The target is a bacterial ABM domain-containing protein.

Target sequence: MILVSIKIDVRSAKQKELEQTLAALAGRVRKETGCISSAFYREVENENALCVLEEWATQTDLDAHLESDNFRVLRGAVKLLNGPAEMSFHSVSQTQGEEAVEAARERRASGR

Starting nanobody, numbered sequentially rather than by an antibody scheme: EVQLVESGGGLVQAGGSLRLSCVASGITIDDYFMAWYRQPPGNERDWVATIYGTVSIYADSVKGRFTVSRDNAKNTLYLQMNSLEPEDTATYYCWDRDKAIWGQGTLVTVSS

Nothing here was measured: all structures and effects on binding are computed predictions.

Introducing F33Y, Y52R and I57E into the nanobody is predicted to lower binding to the target. In the starting design, F33 in CDR1 lies against the target's L18, T21, A77 and L80. In CDR2, Y52 rests on the target's V73 and G76, and I57 on its A24 and R28. The mutant has no reliable modelled pose, so its contacts cannot be read. Putting a hydroxyl and two charges against largely nonpolar surface may be costly, but no single swap can be blamed. The starting sequence remains the working design.

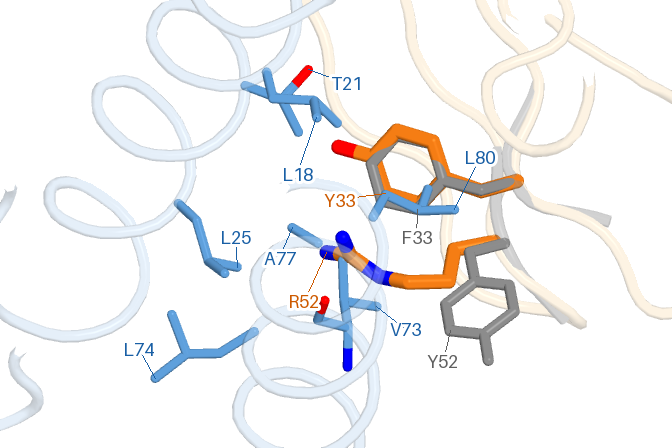
F33Y and Y52R laid onto the earlier pose near target L18, T21, V73, A77 and L80, with old side chains in gray, new ones in orange and target residues in blue. Dashes in these pictures mark polar contacts in a single prediction; the discussion ignores those that don't recur across predictions.

If F33Q, G53R and R97H are made, binding to the target is likely to be better. Q33 gives up the phenylalanine's broad nonpolar contact, settles against the target's V73 and hydrogen bonds to its backbone. In CDR2, G53 only grazed the target's R72, whereas R53 reaches D69 and forms a salt bridge. In CDR3, R97 made a backbone hydrogen bond to the target's K14; H97 instead bonds to the backbone of G76, lies against that residue and keeps the contact with L80.

The whole pose shifts, with the nanobody's framework Y37 now bonding to the side chain of target E17 rather than its backbone, and W47 moving from target A24 toward E17 and T21. The new polar contacts plausibly anchor this arrangement, though the credit cannot be divided. All three swaps enter the working design.

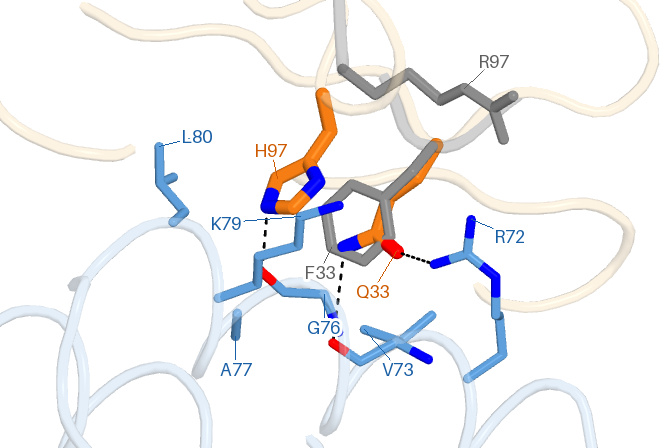
F33Q and R97H near target V73, G76, A77 and L80, with the old binder laid onto the new pose.

If the binder takes on T54N and Y58V, both in CDR2, its engagement with the target will likely be impaired. T54 only brushes the target's R28 and D69, and N54 gains a backbone hydrogen bond to R28. Y58 has a marginal contact with target A24, which V58 does not keep. These small changes do not explain the decline, although the tyrosine may help support its own loop. Neither swap is kept.

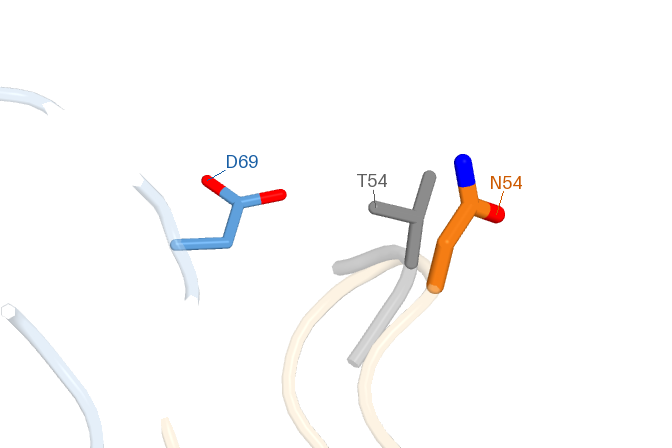
T54N beside target D69.

Introducing A100E in CDR3 is expected to leave binding about where it is. A100 has no lasting contact with the target, while the longer, negatively charged E100 forms a salt bridge with the target's K79. Contact with target T21 also passes from the nanobody's W47 to its I57. An exposed salt bridge competes with water, which may be why a well-matched pair brings no clear gain here. The working design is unchanged.

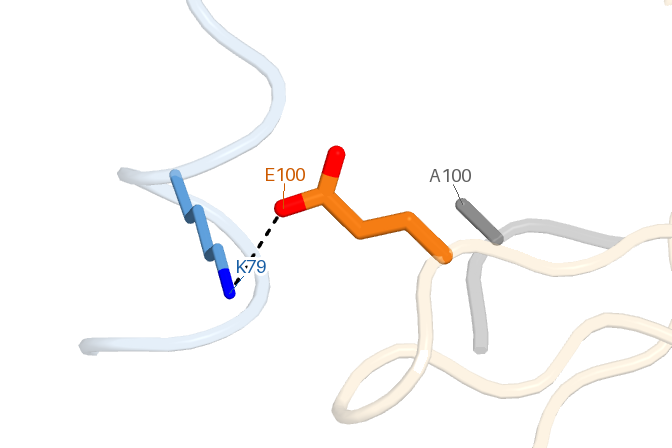
A100E beside target K79.

If I57R is made, binding is likely to be far poorer. In the working design, I57 sits against the target's A24, L25 and V73, a hydrophobic patch spanning helical segments. With arginine there, the model finds no dependable pose. A long, charged side chain probably cannot be accommodated on this patch, and the target's nearby R28 may repel it as well. Because this swap comes alone, it shows how sensitive position 57 is. Isoleucine stays.

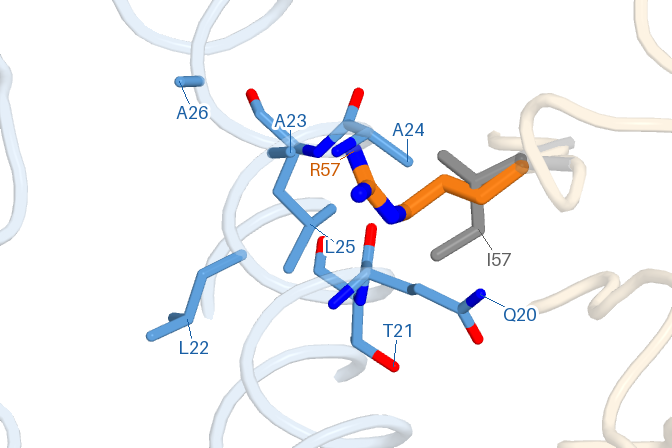
I57R laid onto the earlier pose, near target T21, A24 and L25.

If the binder takes on D30E in CDR1, its engagement with the target will likely be preserved. Neither aspartate nor glutamate makes a steady target contact here, and the swap keeps the charge while adding only a methylene group. A backbone hydrogen bond appears between the nanobody's T54 and the target's R28, without a clear predicted benefit. The working design keeps D30.

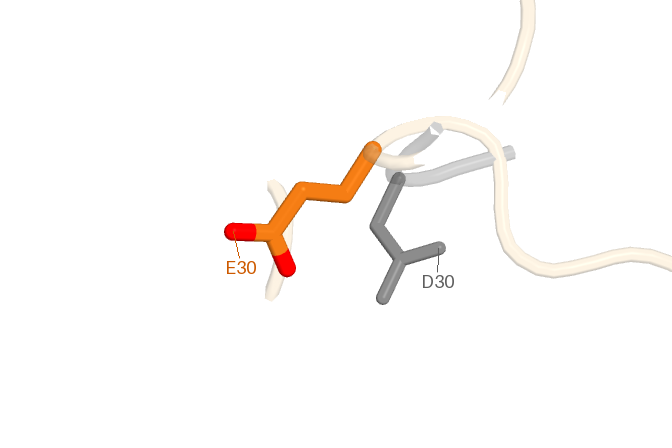
D30E, with no target residue close enough to be drawn.

Introducing T54D is predicted to lower binding. Like the threonine it replaces, D54 sits at the very edge of the target's R28 and D69. An acid here could be attracted by the first and repelled by the second, but the contacts show no change that accounts for the result. The mutant is set aside.

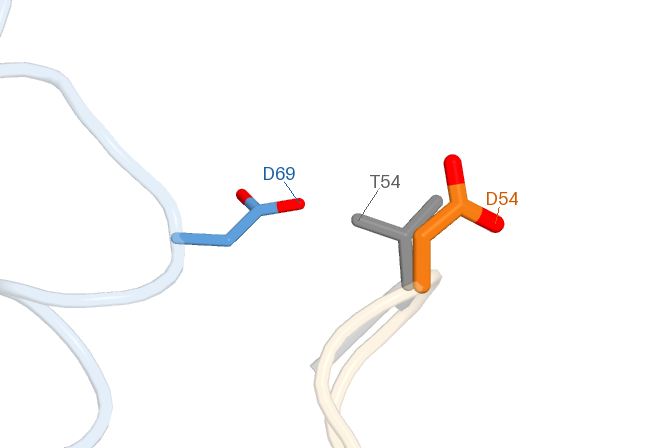
T54D beside target D69.

If Q33P and I57L are made, binding is likely to be poorer. Proline has no side-chain donor to replace the hydrogen bond from Q33 to the backbone of target V73, and it leans on R72 instead. L57 keeps the target's A24 and L25 but loses V73, and the salt bridge from the nanobody's R53 to D69 also disappears. There are gains, as the nanobody's D31 and T54 make backbone hydrogen bonds to R72 and R28 respectively, and D98 pairs with K79. They apparently do not make up for the losses around V73 and D69, and both swaps are dropped.

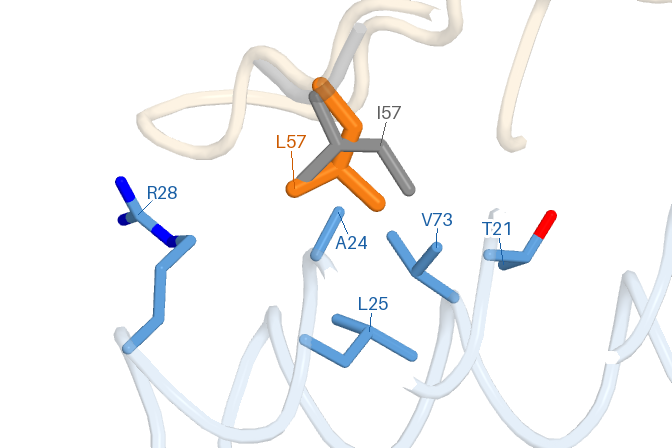
I57L near target A24, L25 and V73.

If the binder takes on I57L alone, its engagement will likely be impaired. Leucine again touches the target's A24 and L25 without reaching V73. It is the same size as isoleucine and similarly hydrophobic, but branches one carbon farther from the backbone. This suggests that shape matters on the patch as well as greasiness, and it shows that the leucine is unfavorable even without P33. I57 is retained.

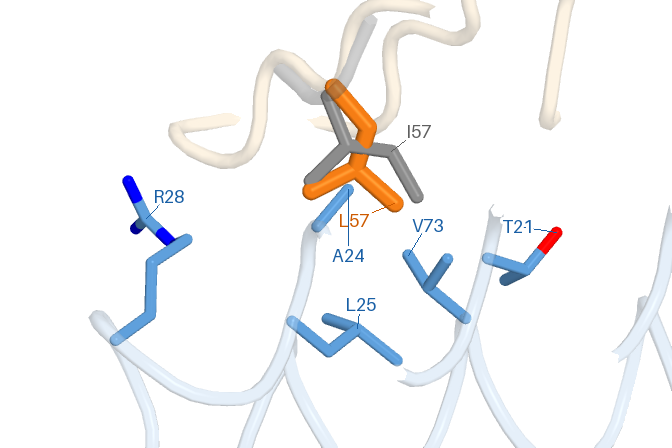
I57L on its own, among target T21, A24, L25, R28 and V73.

Introducing Y32H together with T54D is predicted to raise binding. Position 32, in CDR1, has no steady target contact as either tyrosine or histidine. D54 still grazes the target's R28 and no longer brushes D69. Since T54D alone was unfavorable in the same background, Y32H makes the difference here, perhaps by changing how the loops sit, though direct contacts offer little explanation. Whether H32 would help without D54 is untested. Both swaps join the working design.

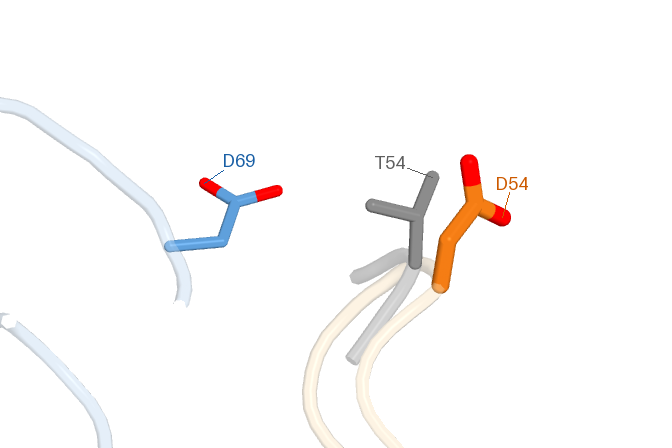
T54D near target D69, in the mutant that also carries Y32H.

If A100E is made in this new background, binding is likely to be better. Once again, an alanine with no steady contact gives way to a glutamate that forms a salt bridge with the target's K79. This time the nanobody's W47 and I57 do not trade contacts, so the bridge may be a simple addition to the interface. The lesson is that a neutral swap can be worth revisiting once other positions have changed. E100 is carried forward.

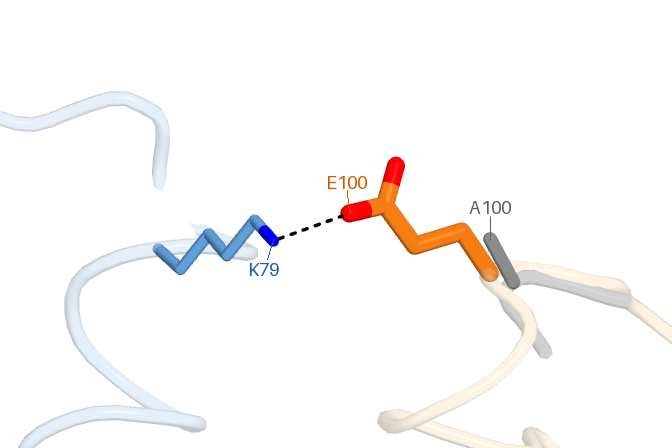
A100E and target K79, in the design carrying H32 and D54.

If the binder takes on Y52L, its engagement will likely be enhanced. Y52 lies against the target's D69, R72 and V73 and hydrogen bonds to R72. Leucine touches the same residues without that bond. Elsewhere, the nanobody's D31 gains a backbone hydrogen bond to R72 and its framework D60 gains one to Q20, although R53 comes close to the like-charged R72. The smaller side chain may let the surfaces settle together well enough to outweigh both the lost bond and the repulsion. L52 enters the working design.

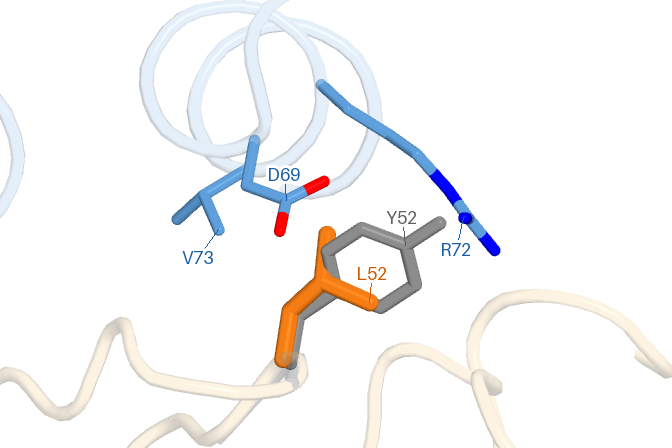
Y52L against target D69, R72 and V73.

Introducing L52Y, S56L and H97I is expected to lower binding. The restored tyrosine covers the target's D69, R72 and V73, but the bond from the nanobody's D31 to R72 is lost, as is Y37's packing against E17. Position 56 in CDR2 stays out of steady contact. I97 touches the target's G76 and L80 but cannot make the histidine's hydrogen bond. Undoing the favorable leucine probably contributes, though the other swaps may too, and none is kept.

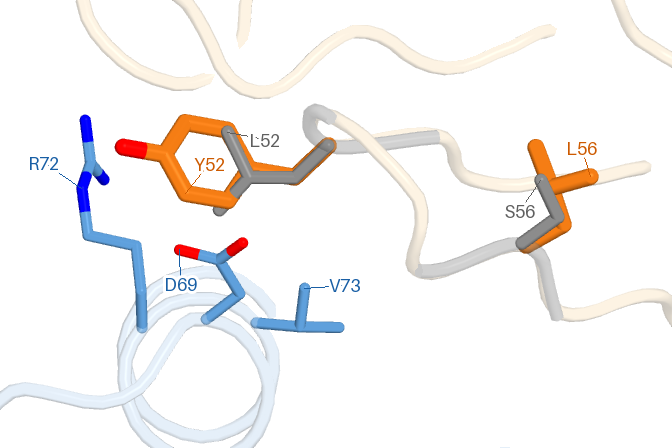
L52Y and S56L, with target D69, R72 and V73.

If H97R is made, binding is likely to be poorer. H97 bonds to the backbone of target G76 and rests against L80, whereas arginine leaves both for a salt bridge with E17. The nanobody's Q33 switches its hydrogen bond from the backbone of V73 to that of R72, and Y37 loses L80. The new charge pair seems a poor trade for the fit around G76 and L80. Histidine remains.

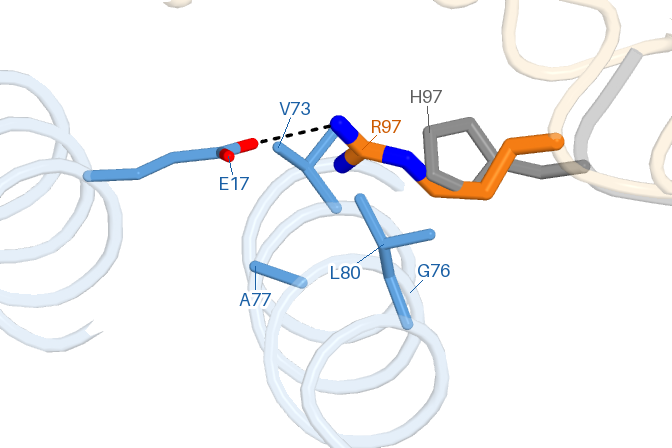
H97R among target E17, G76 and L80.

If the binder takes on I57Y, H97L and E100D, its engagement will likely be severely impaired. Y57 hydrogen bonds to the target's R28 and keeps A24 and V73, but loses the isoleucine's contacts with T21 and L25. L97 keeps L80 and makes a backbone hydrogen bond to K79 in place of the bond to G76. D100, shorter than glutamate, scarcely reaches K79 and forms no salt bridge. The nanobody's Y37 also loses its hold on E17, and Q33 again switches to R72. With so much disturbed, the large drop cannot be assigned to one swap, and the mutant is discarded.

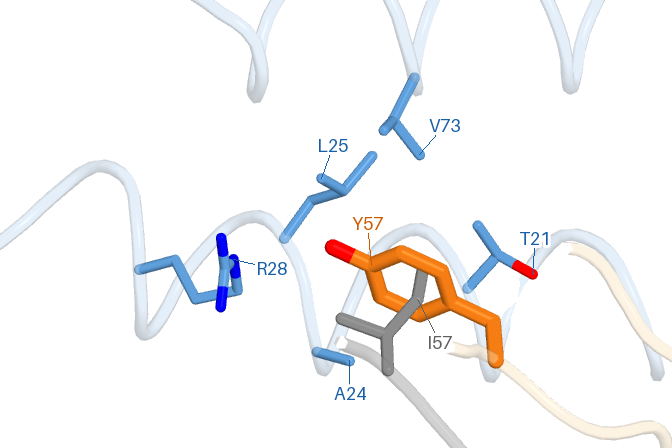
I57Y near target T21, A24, L25, R28 and V73.

Introducing R53Y, I57M and W95F is predicted to lower binding sharply. Y53 still lies against the target's D69 but cannot form the salt bridge, although it removes the like-charge encounter with R72. M57 touches the same residues as isoleucine, and F95 in CDR3 touches L80 as tryptophan did. The nanobody's V55, however, loses D69 and V73, and D60 loses its bond to Q20. The missing bridge and a loosened CDR2 are plausible causes, while a similar set of neighbors does not prove that M57 or F95 is harmless. The working design stands.

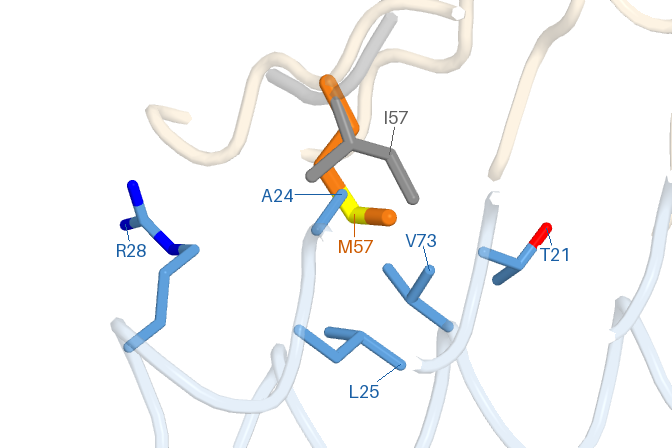
I57M beside target T21, A24, L25 and V73.

If Q33L and D98Y are made, binding is likely to be far poorer. L33 touches the target's V73 and A77 but gives up the hydrogen bond to the V73 backbone. In CDR3, D98 forms a salt bridge with the target's R72, which Y98 abandons to lie against L80. The bonds from the nanobody's D31 to R72 and H97 to G76 vanish too. Extra hydrophobic contact appears unable to replace this polar network, and neither swap is adopted.

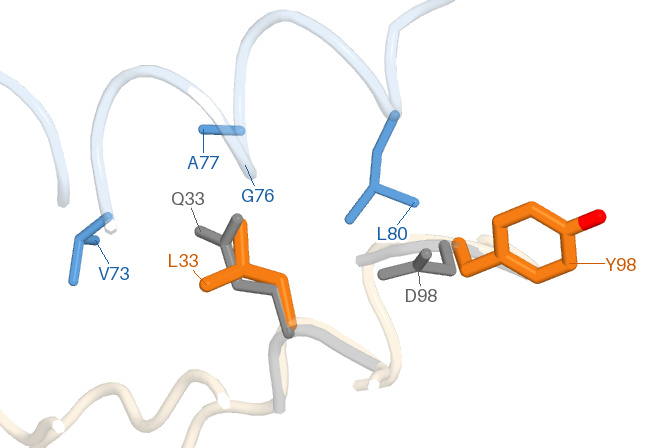
Q33L and D98Y near target V73, A77 and L80, with the old binder laid onto the new pose.

If the binder takes on H97F, its engagement will likely be preserved. Phenylalanine lies against the target's G76 and L80 but cannot make the histidine's hydrogen bond to the G76 backbone. That bond is therefore dispensable in the model, perhaps because a flat, nonpolar ring compensates through packing. With no clear gain, H97 stays.

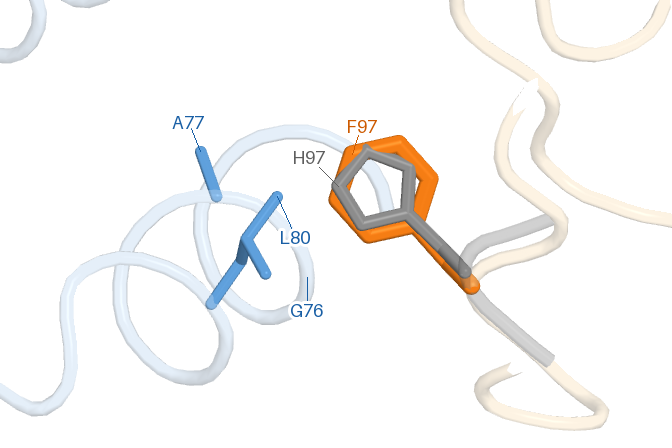
H97F beside target G76, A77 and L80.

The best design overall carries Y32H, F33Q, Y52L, G53R, T54D, R97H and A100E. It has a confidently modelled interface and is predicted to bind far better than the starting nanobody.

Final sequence: EVQLVESGGGLVQAGGSLRLSCVASGITIDDHQMAWYRQPPGNERDWVATILRDVSIYADSVKGRFTVSRDNAKNTLYLQMNSLEPEDTATYYCWDHDKEIWGQGTLVTVSS

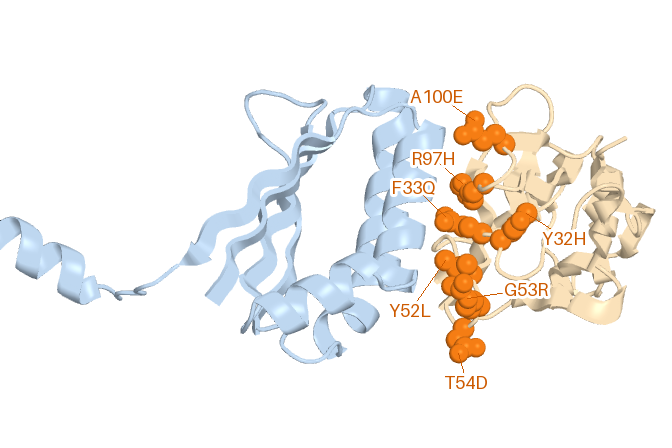
The whole final complex, with the target in pale blue, the binder in pale orange and the side chains that differ from the start as orange spheres.

On this helical face of the target, the predictions favor closely fitted hydrophobic side chains surrounded by well-placed polar ones. The nanobody's I57 suits the patch formed by target T21, A24, L25 and V73, and leucine is preferred to tyrosine at binder position 52, against D69, R72 and V73. Position 97 does well with a ring, histidine or phenylalanine, near target G76 and L80. The nanobody's Y37, W95 and W102 also surround L80, while Y37, W47 and D60 engage the E17 and Q20 side of the site.

Among polar contacts, the favored design uses Q33 to bond to the backbone of target V73, and complements the target's charges with R53 for D69, D98 for R72 and E100 for K79. Only the last of these was tested alone, and its benefit depends on the background. H32 and D54 are best kept as a pair, although their contacts do not show why.

The predictions argue against arginine or even leucine at position 57, arginine at 97, and combinations that trade the polar contacts of positions 33, 53 and 98 for nonpolar bulk. They favor a new hydrogen bond or salt bridge mainly when the existing fit around the target's V73 and L80 is left undisturbed or replaced by an equally close one.